The target, a cupin domain-containing protein from Spirochaetales: MSMNYFFDKDIEAFDLSDKSKRKTIAHGKNLTTCHLYFEAGGIGEPHKHPQTQVTIVLSGRFEFTLNGDTVLLSSGDSVYIPGNAEHSLVCLEKGELIDVFTPEREDLI

The starting binder, an antibody Fv: VH: EVKLVESGGGLVQPGGSLRLSCATSGFYIPAFLMAWVRQPPGKALEWLAFIKDKLKGDTTDYSASVKGRFTISRDNSQSILYLQMNTLRAEDSATYYCARMLSPDSSSSYWGQGTLVTVSA VL: QVLMTQTPLSLPVSLGDQASISCRSSQSLLDSYGESDLEWYLQKPGQSPKLLIYKGSWRASGVPDRFSGSGSGTDFTLKISRVEAEDLGVYYCFQTYKSPYTFGGGTKLEIK

The site combined strand, loop and helical residues. Phe14 and Leu16 offered hydrophobic surface, as did Leu108 and Ile109, with the charges of Arg22, Arg105, Glu106 and Asp107 around them. A loop running from Glu45 to Gln51 presented a carboxylate, two prolines and accessible backbone groups.

Target residues carry no prefix here, while H: and L: mark the binder's heavy and light chains, each numbered sequentially rather than by an antibody convention. All structures and binding effects were computed, and none was measured. At each step, a script introduced mutations into the best design so far, called the reference.

With H:p.Asp53Glu + H:p.Pro104Gly + H:p.Asp105Leu introduced in the first step, the predicted verdict was severe impairment. In the reference, H:Asp53 lay against Phe14. In CDR-H3, H:Pro104 rested on Asp107 and Leu108 and hydrogen-bonded through its backbone to Arg105, while H:Asp105 formed a salt bridge with Arg22. The variant could not be placed reliably. Loosening the loop and removing a charge pair were plausible costs, but could not be separated.

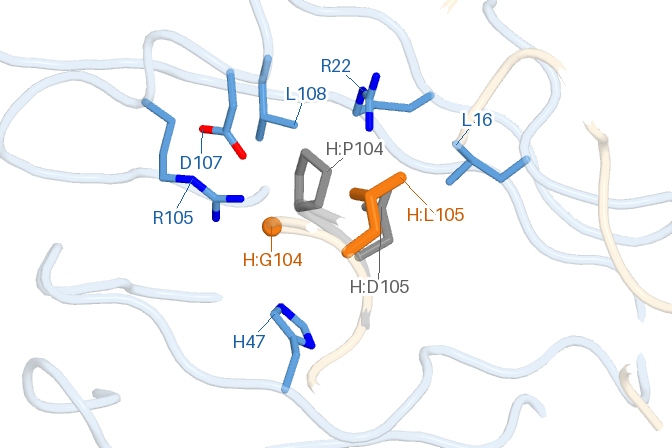
H:p.Pro104Gly + H:p.Asp105Leu near Arg22, Arg105, Asp107 and Leu108, with old side chains gray, new ones orange and target residues blue. In every panel, a dashed line is a polar contact in that particular model; the description keeps to bonds found in a majority of the models.

The predicted effect of H:p.Ser106Ile + L:p.Arg59Asp on binding was strongly negative. H:Ser106 had hydrogen-bonded to Glu45, and the backbone of L:Arg59 to Lys48. No dependable structure emerged for the variant. Isoleucine would have confronted a carboxylate with branched hydrocarbon in place of a hydroxyl, although the light-chain charge reversal may also have mattered.

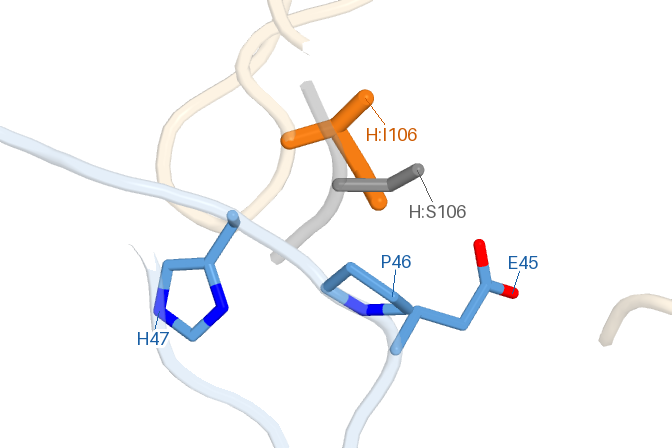
H:p.Ser106Ile beside Glu45, Pro46 and His47.

H:p.Pro104Thr + H:p.Asp105Ser was evaluated next, and the prediction was highly unfavorable. H:Thr104 still met Asp107 but gave up the packing on Leu108 and the bond to Arg105. H:Ser105 only grazed Arg22 and nearby residues. The lost salt bridge suggested that a small polar group was no substitute for a negative charge, though the missing proline could have shared the blame.

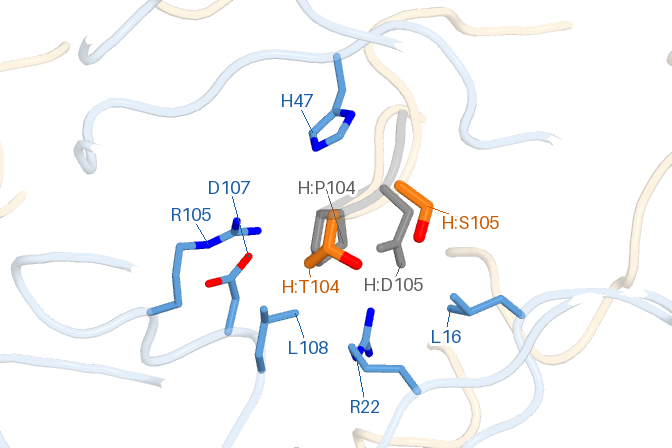
H:p.Pro104Thr + H:p.Asp105Ser among Leu16, Arg22, Arg105, Asp107 and Leu108.

Modelled binding for H:p.Pro30Ser + H:p.Leu102Pro was likely equal to that of the reference. Either residue at H:30 merely brushed Phe14, and neither at H:102 held a lasting contact, which may explain the tolerance. H:Tyr28 gained hydrogen bonds to the backbones of Leu16 and Asp18 without evident benefit, and the starting design remained the reference.

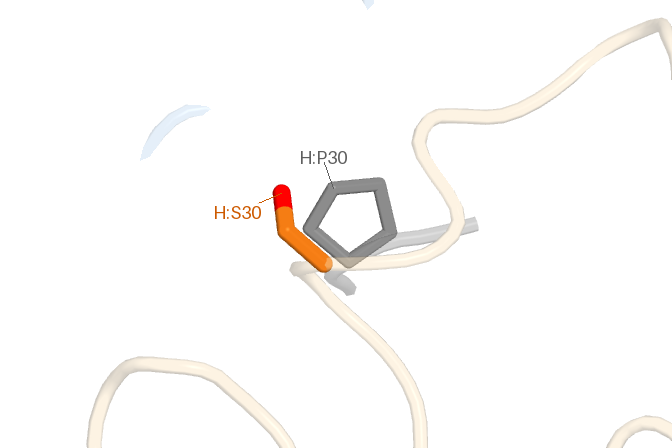
H:p.Pro30Ser, with no target residue near enough to be drawn.

The expected consequence of H:p.Asp105Ser + H:p.Ser106Gln was greatly weakened binding. These neighbors had engaged Arg22 and Glu45, respectively, and the variant's position on the target was uncertain. Serine again removed the charge facing Arg22. Glutamine could still donate a hydrogen bond, but may have been too long for the space beside Glu45.

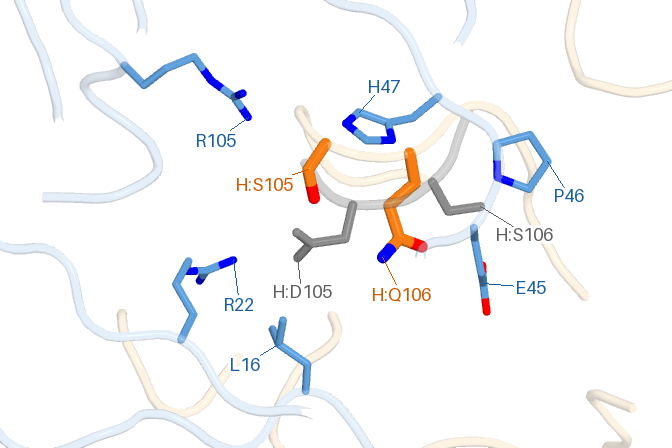
H:p.Asp105Ser + H:p.Ser106Gln with Arg22, Glu45, His47 and Arg105.

When H:p.Leu55Val + H:p.Arg100Tyr was introduced, the computed verdict was severe impairment. H:Leu55 had leaned on Phe14, and H:Arg100 had formed a salt bridge with Glu45. Without a trustworthy model of the new complex, the causes could only be inferred: valine had less reach toward the ring, and tyrosine had no positive charge to offer the carboxylate.

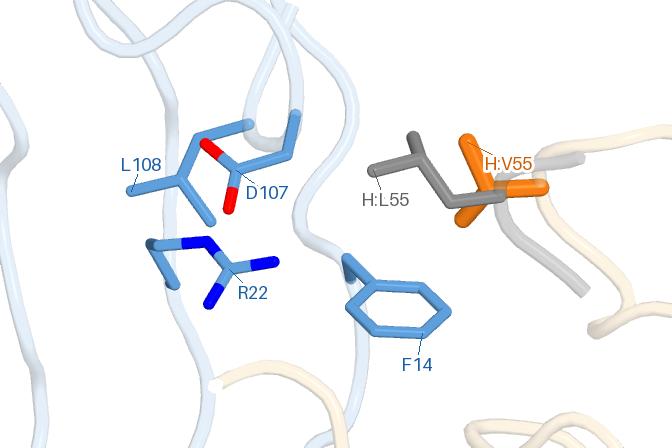
H:p.Leu55Val near Phe14, Arg22, Asp107 and Leu108, with the variant laid onto the earlier design's pose.

The modelled effect of H:p.Leu55Lys + L:p.Tyr33Phe on binding was positive. H:Lys55 preserved the contact with Phe14, presumably through the methylene groups that let lysine lie along an aromatic ring. L:Phe33 rested against Glu106, as the tyrosine had. Elsewhere, H:Tyr28 gained a backbone hydrogen bond with Leu16, H:Asp105 met the same leucine and L:Trp58 reached His49, while H:Tyr28 left Ser17 and H:Asp53 eased off Phe14. Neither mutation could be credited alone, and both entered the new reference.

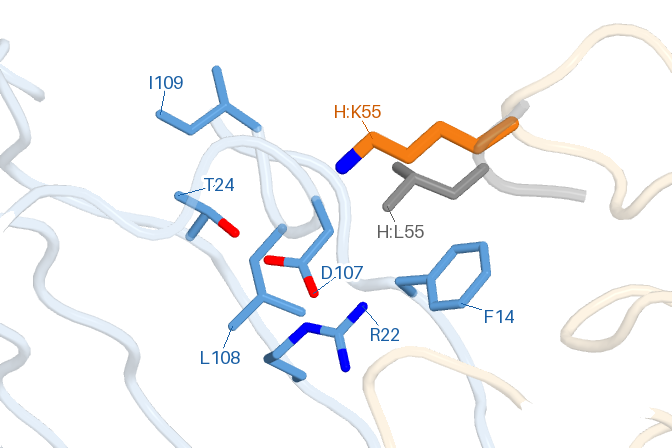
H:p.Leu55Lys among Phe14, Asp107, Leu108 and Ile109.

H:p.Ala31Ser + H:p.Pro104Lys was then assessed, and the prediction was neutral. H:Ser31 stayed on Phe14 and exchanged alanine's contact with Leu16 for a hydrogen bond to the Asp15 backbone. H:Lys104 kept the proline's contacts with Arg105, Asp107 and Leu108 and added Phe14, but brought its positive charge close to Arg22. Extra packing and repulsion may have offset each other. Proline thus appeared replaceable at H:104, although the pair was not carried forward.

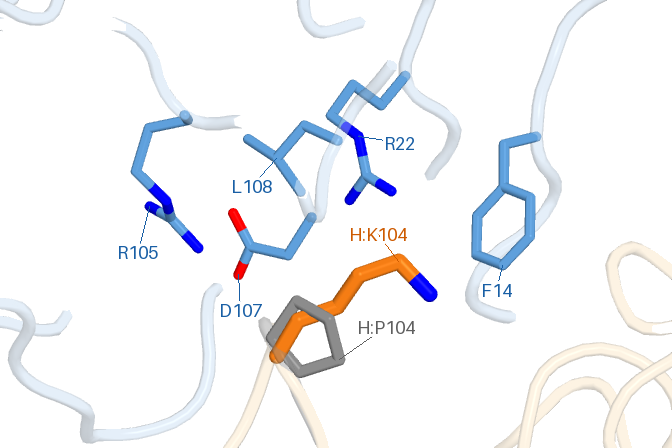
H:p.Pro104Lys with Phe14, Arg22, Arg105, Asp107 and Leu108.

The predicted consequence of H:p.Asp53Thr + H:p.Leu102Pro + L:p.Glu35Leu was strengthened binding. L:Leu35 settled against Pro50, a nonpolar partner suited to leucine, whereas the glutamate had made no stable contact. Neither new heavy-chain residue engaged the target persistently. H:Lys55 reached Leu108, and H:Asp105 gained a salt bridge with Arg105 while approaching the like-charged Asp107; the backbone bonds from H:Tyr28 to Leu16 and from H:Pro104 to Arg105 disappeared. L:Phe33 now lay against Pro50, Gln51 and Pro103. The leucine offered the most direct explanation, but reshaping of the heavy-chain loops could also have contributed. All three mutations passed into the reference.

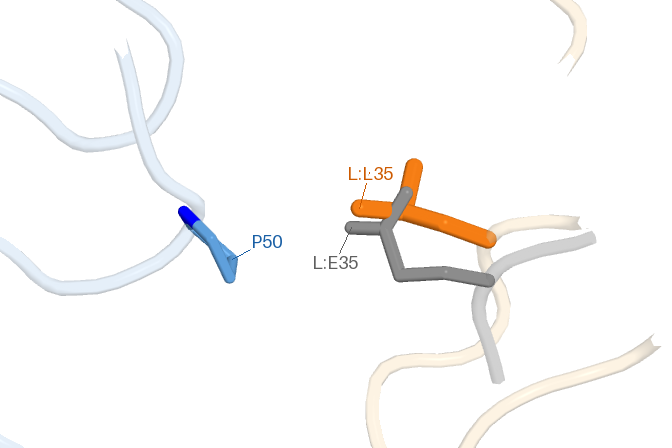
L:p.Glu35Leu beside Pro50, with the old binder laid onto the new pose.

With H:p.Phe32Ala + L:p.Phe33Met in place, the modelled verdict was a large impairment. H:Phe32 had only skimmed Glu45, and alanine held no contact. L:Met33 abandoned Pro50, Gln51 and Pro103 for a glancing touch on Glu106, and the bridge between H:Asp105 and Arg105 was lost. A flexible chain probably covered the prolines less well than a flat ring, though removing H:Phe32 may also have deprived the binder of internal support.

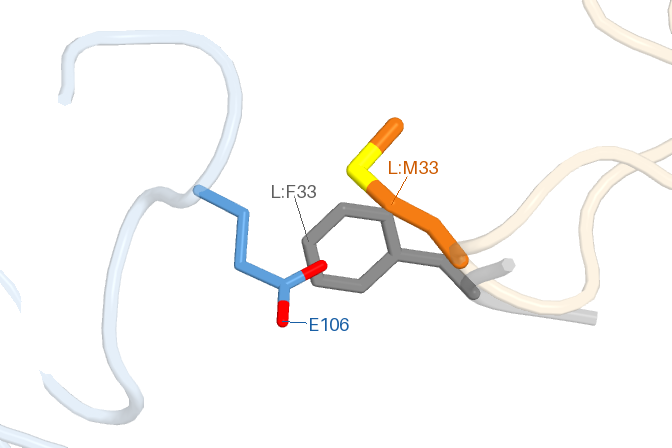
L:p.Phe33Met near Glu106, with the old binder laid onto the new pose.

Introducing H:p.Lys55Tyr + H:p.Ser106His + L:p.Arg59Asp was predicted to impair binding severely. H:Lys55 had spanned Phe14, Leu108 and Ile109 and hydrogen-bonded to the Leu108 backbone; tyrosine kept Phe14 but turned to Asp15 and its backbone. H:His106 touched Glu45 without serine's hydrogen bond, while L:59 remained marginal to Lys48. The binder shifted on the target, breaking the links from H:Asp105 to Arg105 and from H:Ser107 to Pro46. The two bulkier rings may have fitted the earlier arrangement poorly.

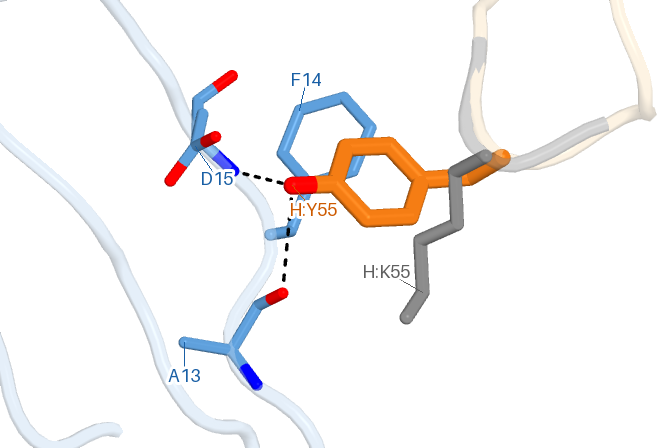
H:p.Lys55Tyr beside Ala13, Phe14 and Asp15, with the old binder laid onto the new pose.

The computed effect of H:p.Tyr28His + L:p.Phe33Ile was strongly negative. H:His28 retained Asp15 and Leu16, adding Ser17 and a backbone hydrogen bond with Leu16. L:Ile33, by contrast, disengaged from Pro50, Gln51 and Pro103. H:Asp105 also lost Arg105, and L:Trp58 lost Asn84. The contacts pointed toward the light-chain mutation, suggesting that hydrophobicity without the ring's shape was insufficient.

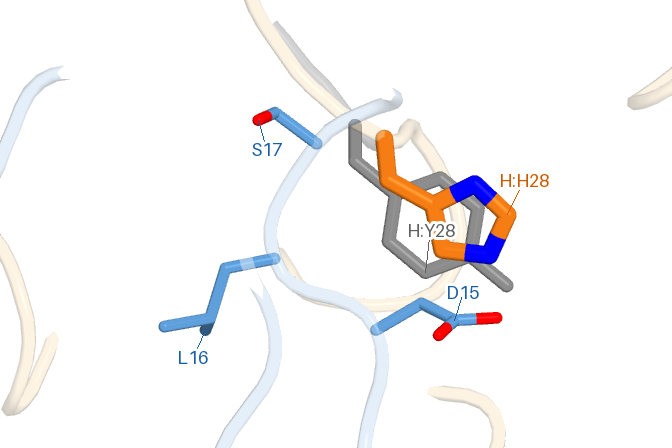
H:p.Tyr28His along Asp15, Leu16 and Ser17.

H:p.Arg100Lys + L:p.Phe33Leu + L:p.Ser61Val was evaluated, and the computed call was highly unfavorable. The mutations affected the salt bridge to Glu45, the ring against Pro50, Gln51 and Pro103, and a faint contact with Pro46 and Glu86. Lysine conserved the charge but not arginine's forked hydrogen-bonding geometry, and leucine lacked an aromatic face. Since no convincing pose was found, both explanations remained tentative.

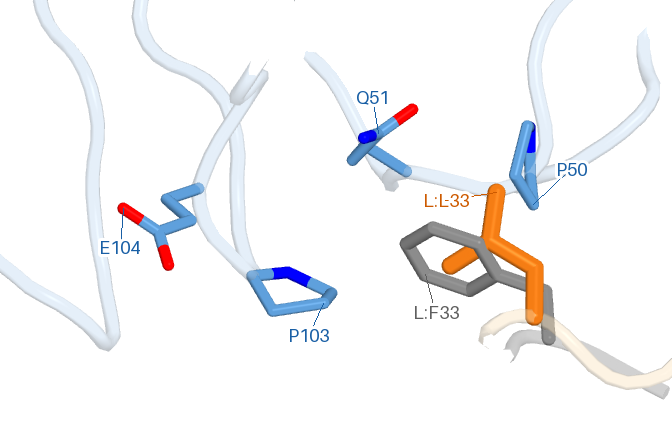
L:p.Phe33Leu near Pro50, Gln51, Pro103 and Glu104, with the variant laid onto the earlier design's pose.

Predicted binding for L:p.Tyr54Trp + L:p.Ser61Thr was better than that of the reference. L:Thr61 made firm contact with Pro46, which serine had scarcely reached, plausibly through its added methyl group. At framework position L:54, tryptophan only grazed Lys48, like tyrosine before it, so the contacts left its contribution unexplained. H:Lys56 also gained a hydrogen bond to the Glu106 backbone. Both mutations were kept.

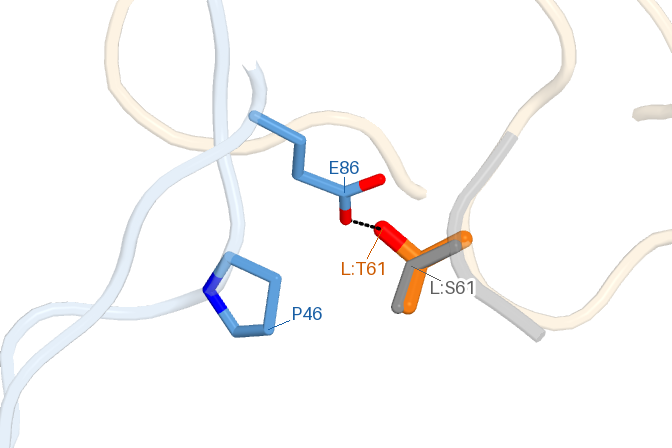
L:p.Ser61Thr beside Pro46 and Glu86.

The expected consequence of H:p.Ser103Asp + L:p.Phe33Tyr was much weaker binding. L:Tyr33 stayed on Pro50 and Gln51 and formed hydrogen bonds with Gln51 and the Glu104 backbone, but lost Pro103. H:Asp103 gave up serine's slight contact with Lys48. The new bonds may not have repaid the lost packing and the removal of water from the hydroxyl, or the added charge may have disturbed CDR-H3. The reference was unchanged.

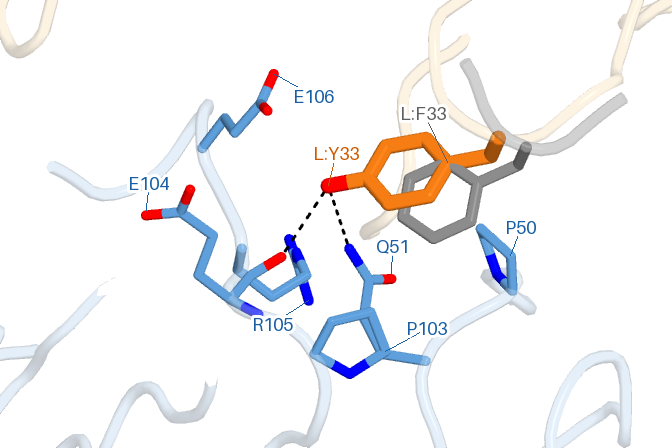
L:p.Phe33Tyr among Pro50, Gln51, Pro103 and Glu104.

The best design overall carried H:p.Asp53Thr + H:p.Leu55Lys + H:p.Leu102Pro + L:p.Tyr33Phe + L:p.Glu35Leu + L:p.Tyr54Trp + L:p.Ser61Thr. It was predicted to bind far better than the starting design, and its interface was modelled with confidence.

Its sequence: VH: EVKLVESGGGLVQPGGSLRLSCATSGFYIPAFLMAWVRQPPGKALEWLAFIKTKKKGDTTDYSASVKGRFTISRDNSQSILYLQMNTLRAEDSATYYCARMPSPDSSSSYWGQGTLVTVSA VL: QVLMTQTPLSLPVSLGDQASISCRSSQSLLDSFGLSDLEWYLQKPGQSPKLLIWKGSWRATGVPDRFSGSGSGTDFTLKISRVEAEDLGVYYCFQTYKSPYTFGGGTKLEIK

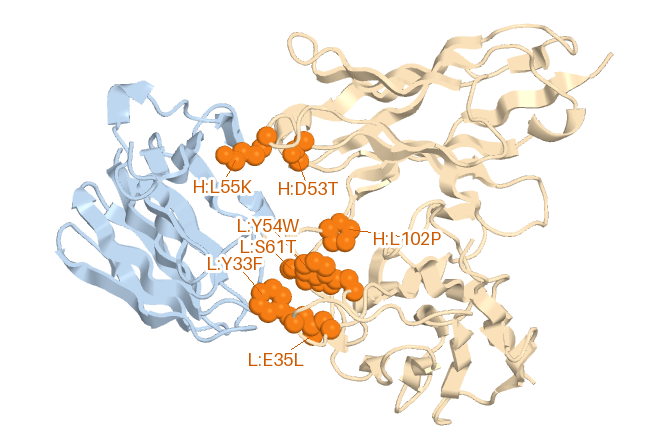
The whole final complex, with the target pale blue, the binder pale orange and side chains that differ from the start as orange spheres.

Taken together, the predictions favored a polar center with nonpolar packing around it. CDR-H3 supplied the center: arginine at H:100 and a small hydroxyl at H:106 for Glu45, a carboxylate at H:105 for Arg22 and Arg105, and H:Ser107 for the backbone of Pro46 and Lys48. Nearby, H:Tyr28 followed Asp15 to Asp18, and the long lysine at H:55 joined Phe14 to Leu108 and Ile109. On the light chain, the favored designs covered the target's prolines, with phenylalanine at L:33 on Pro50 and Pro103, leucine at L:35 and tryptophan at L:58 on Pro50, and threonine at L:61 on Pro46.

The predictions tolerated the changes tried at H:30, H:31 and H:102. They disfavored every variant that altered H:Arg100, H:Asp105 or H:Ser106, and every one that replaced L:Phe33, even where hydrogen bonds were gained. Because mutations always came in groups, these preferences were inferences, but they consistently favored extending nonpolar contact at the edges while leaving the central charge pairs and the phenyl ring intact.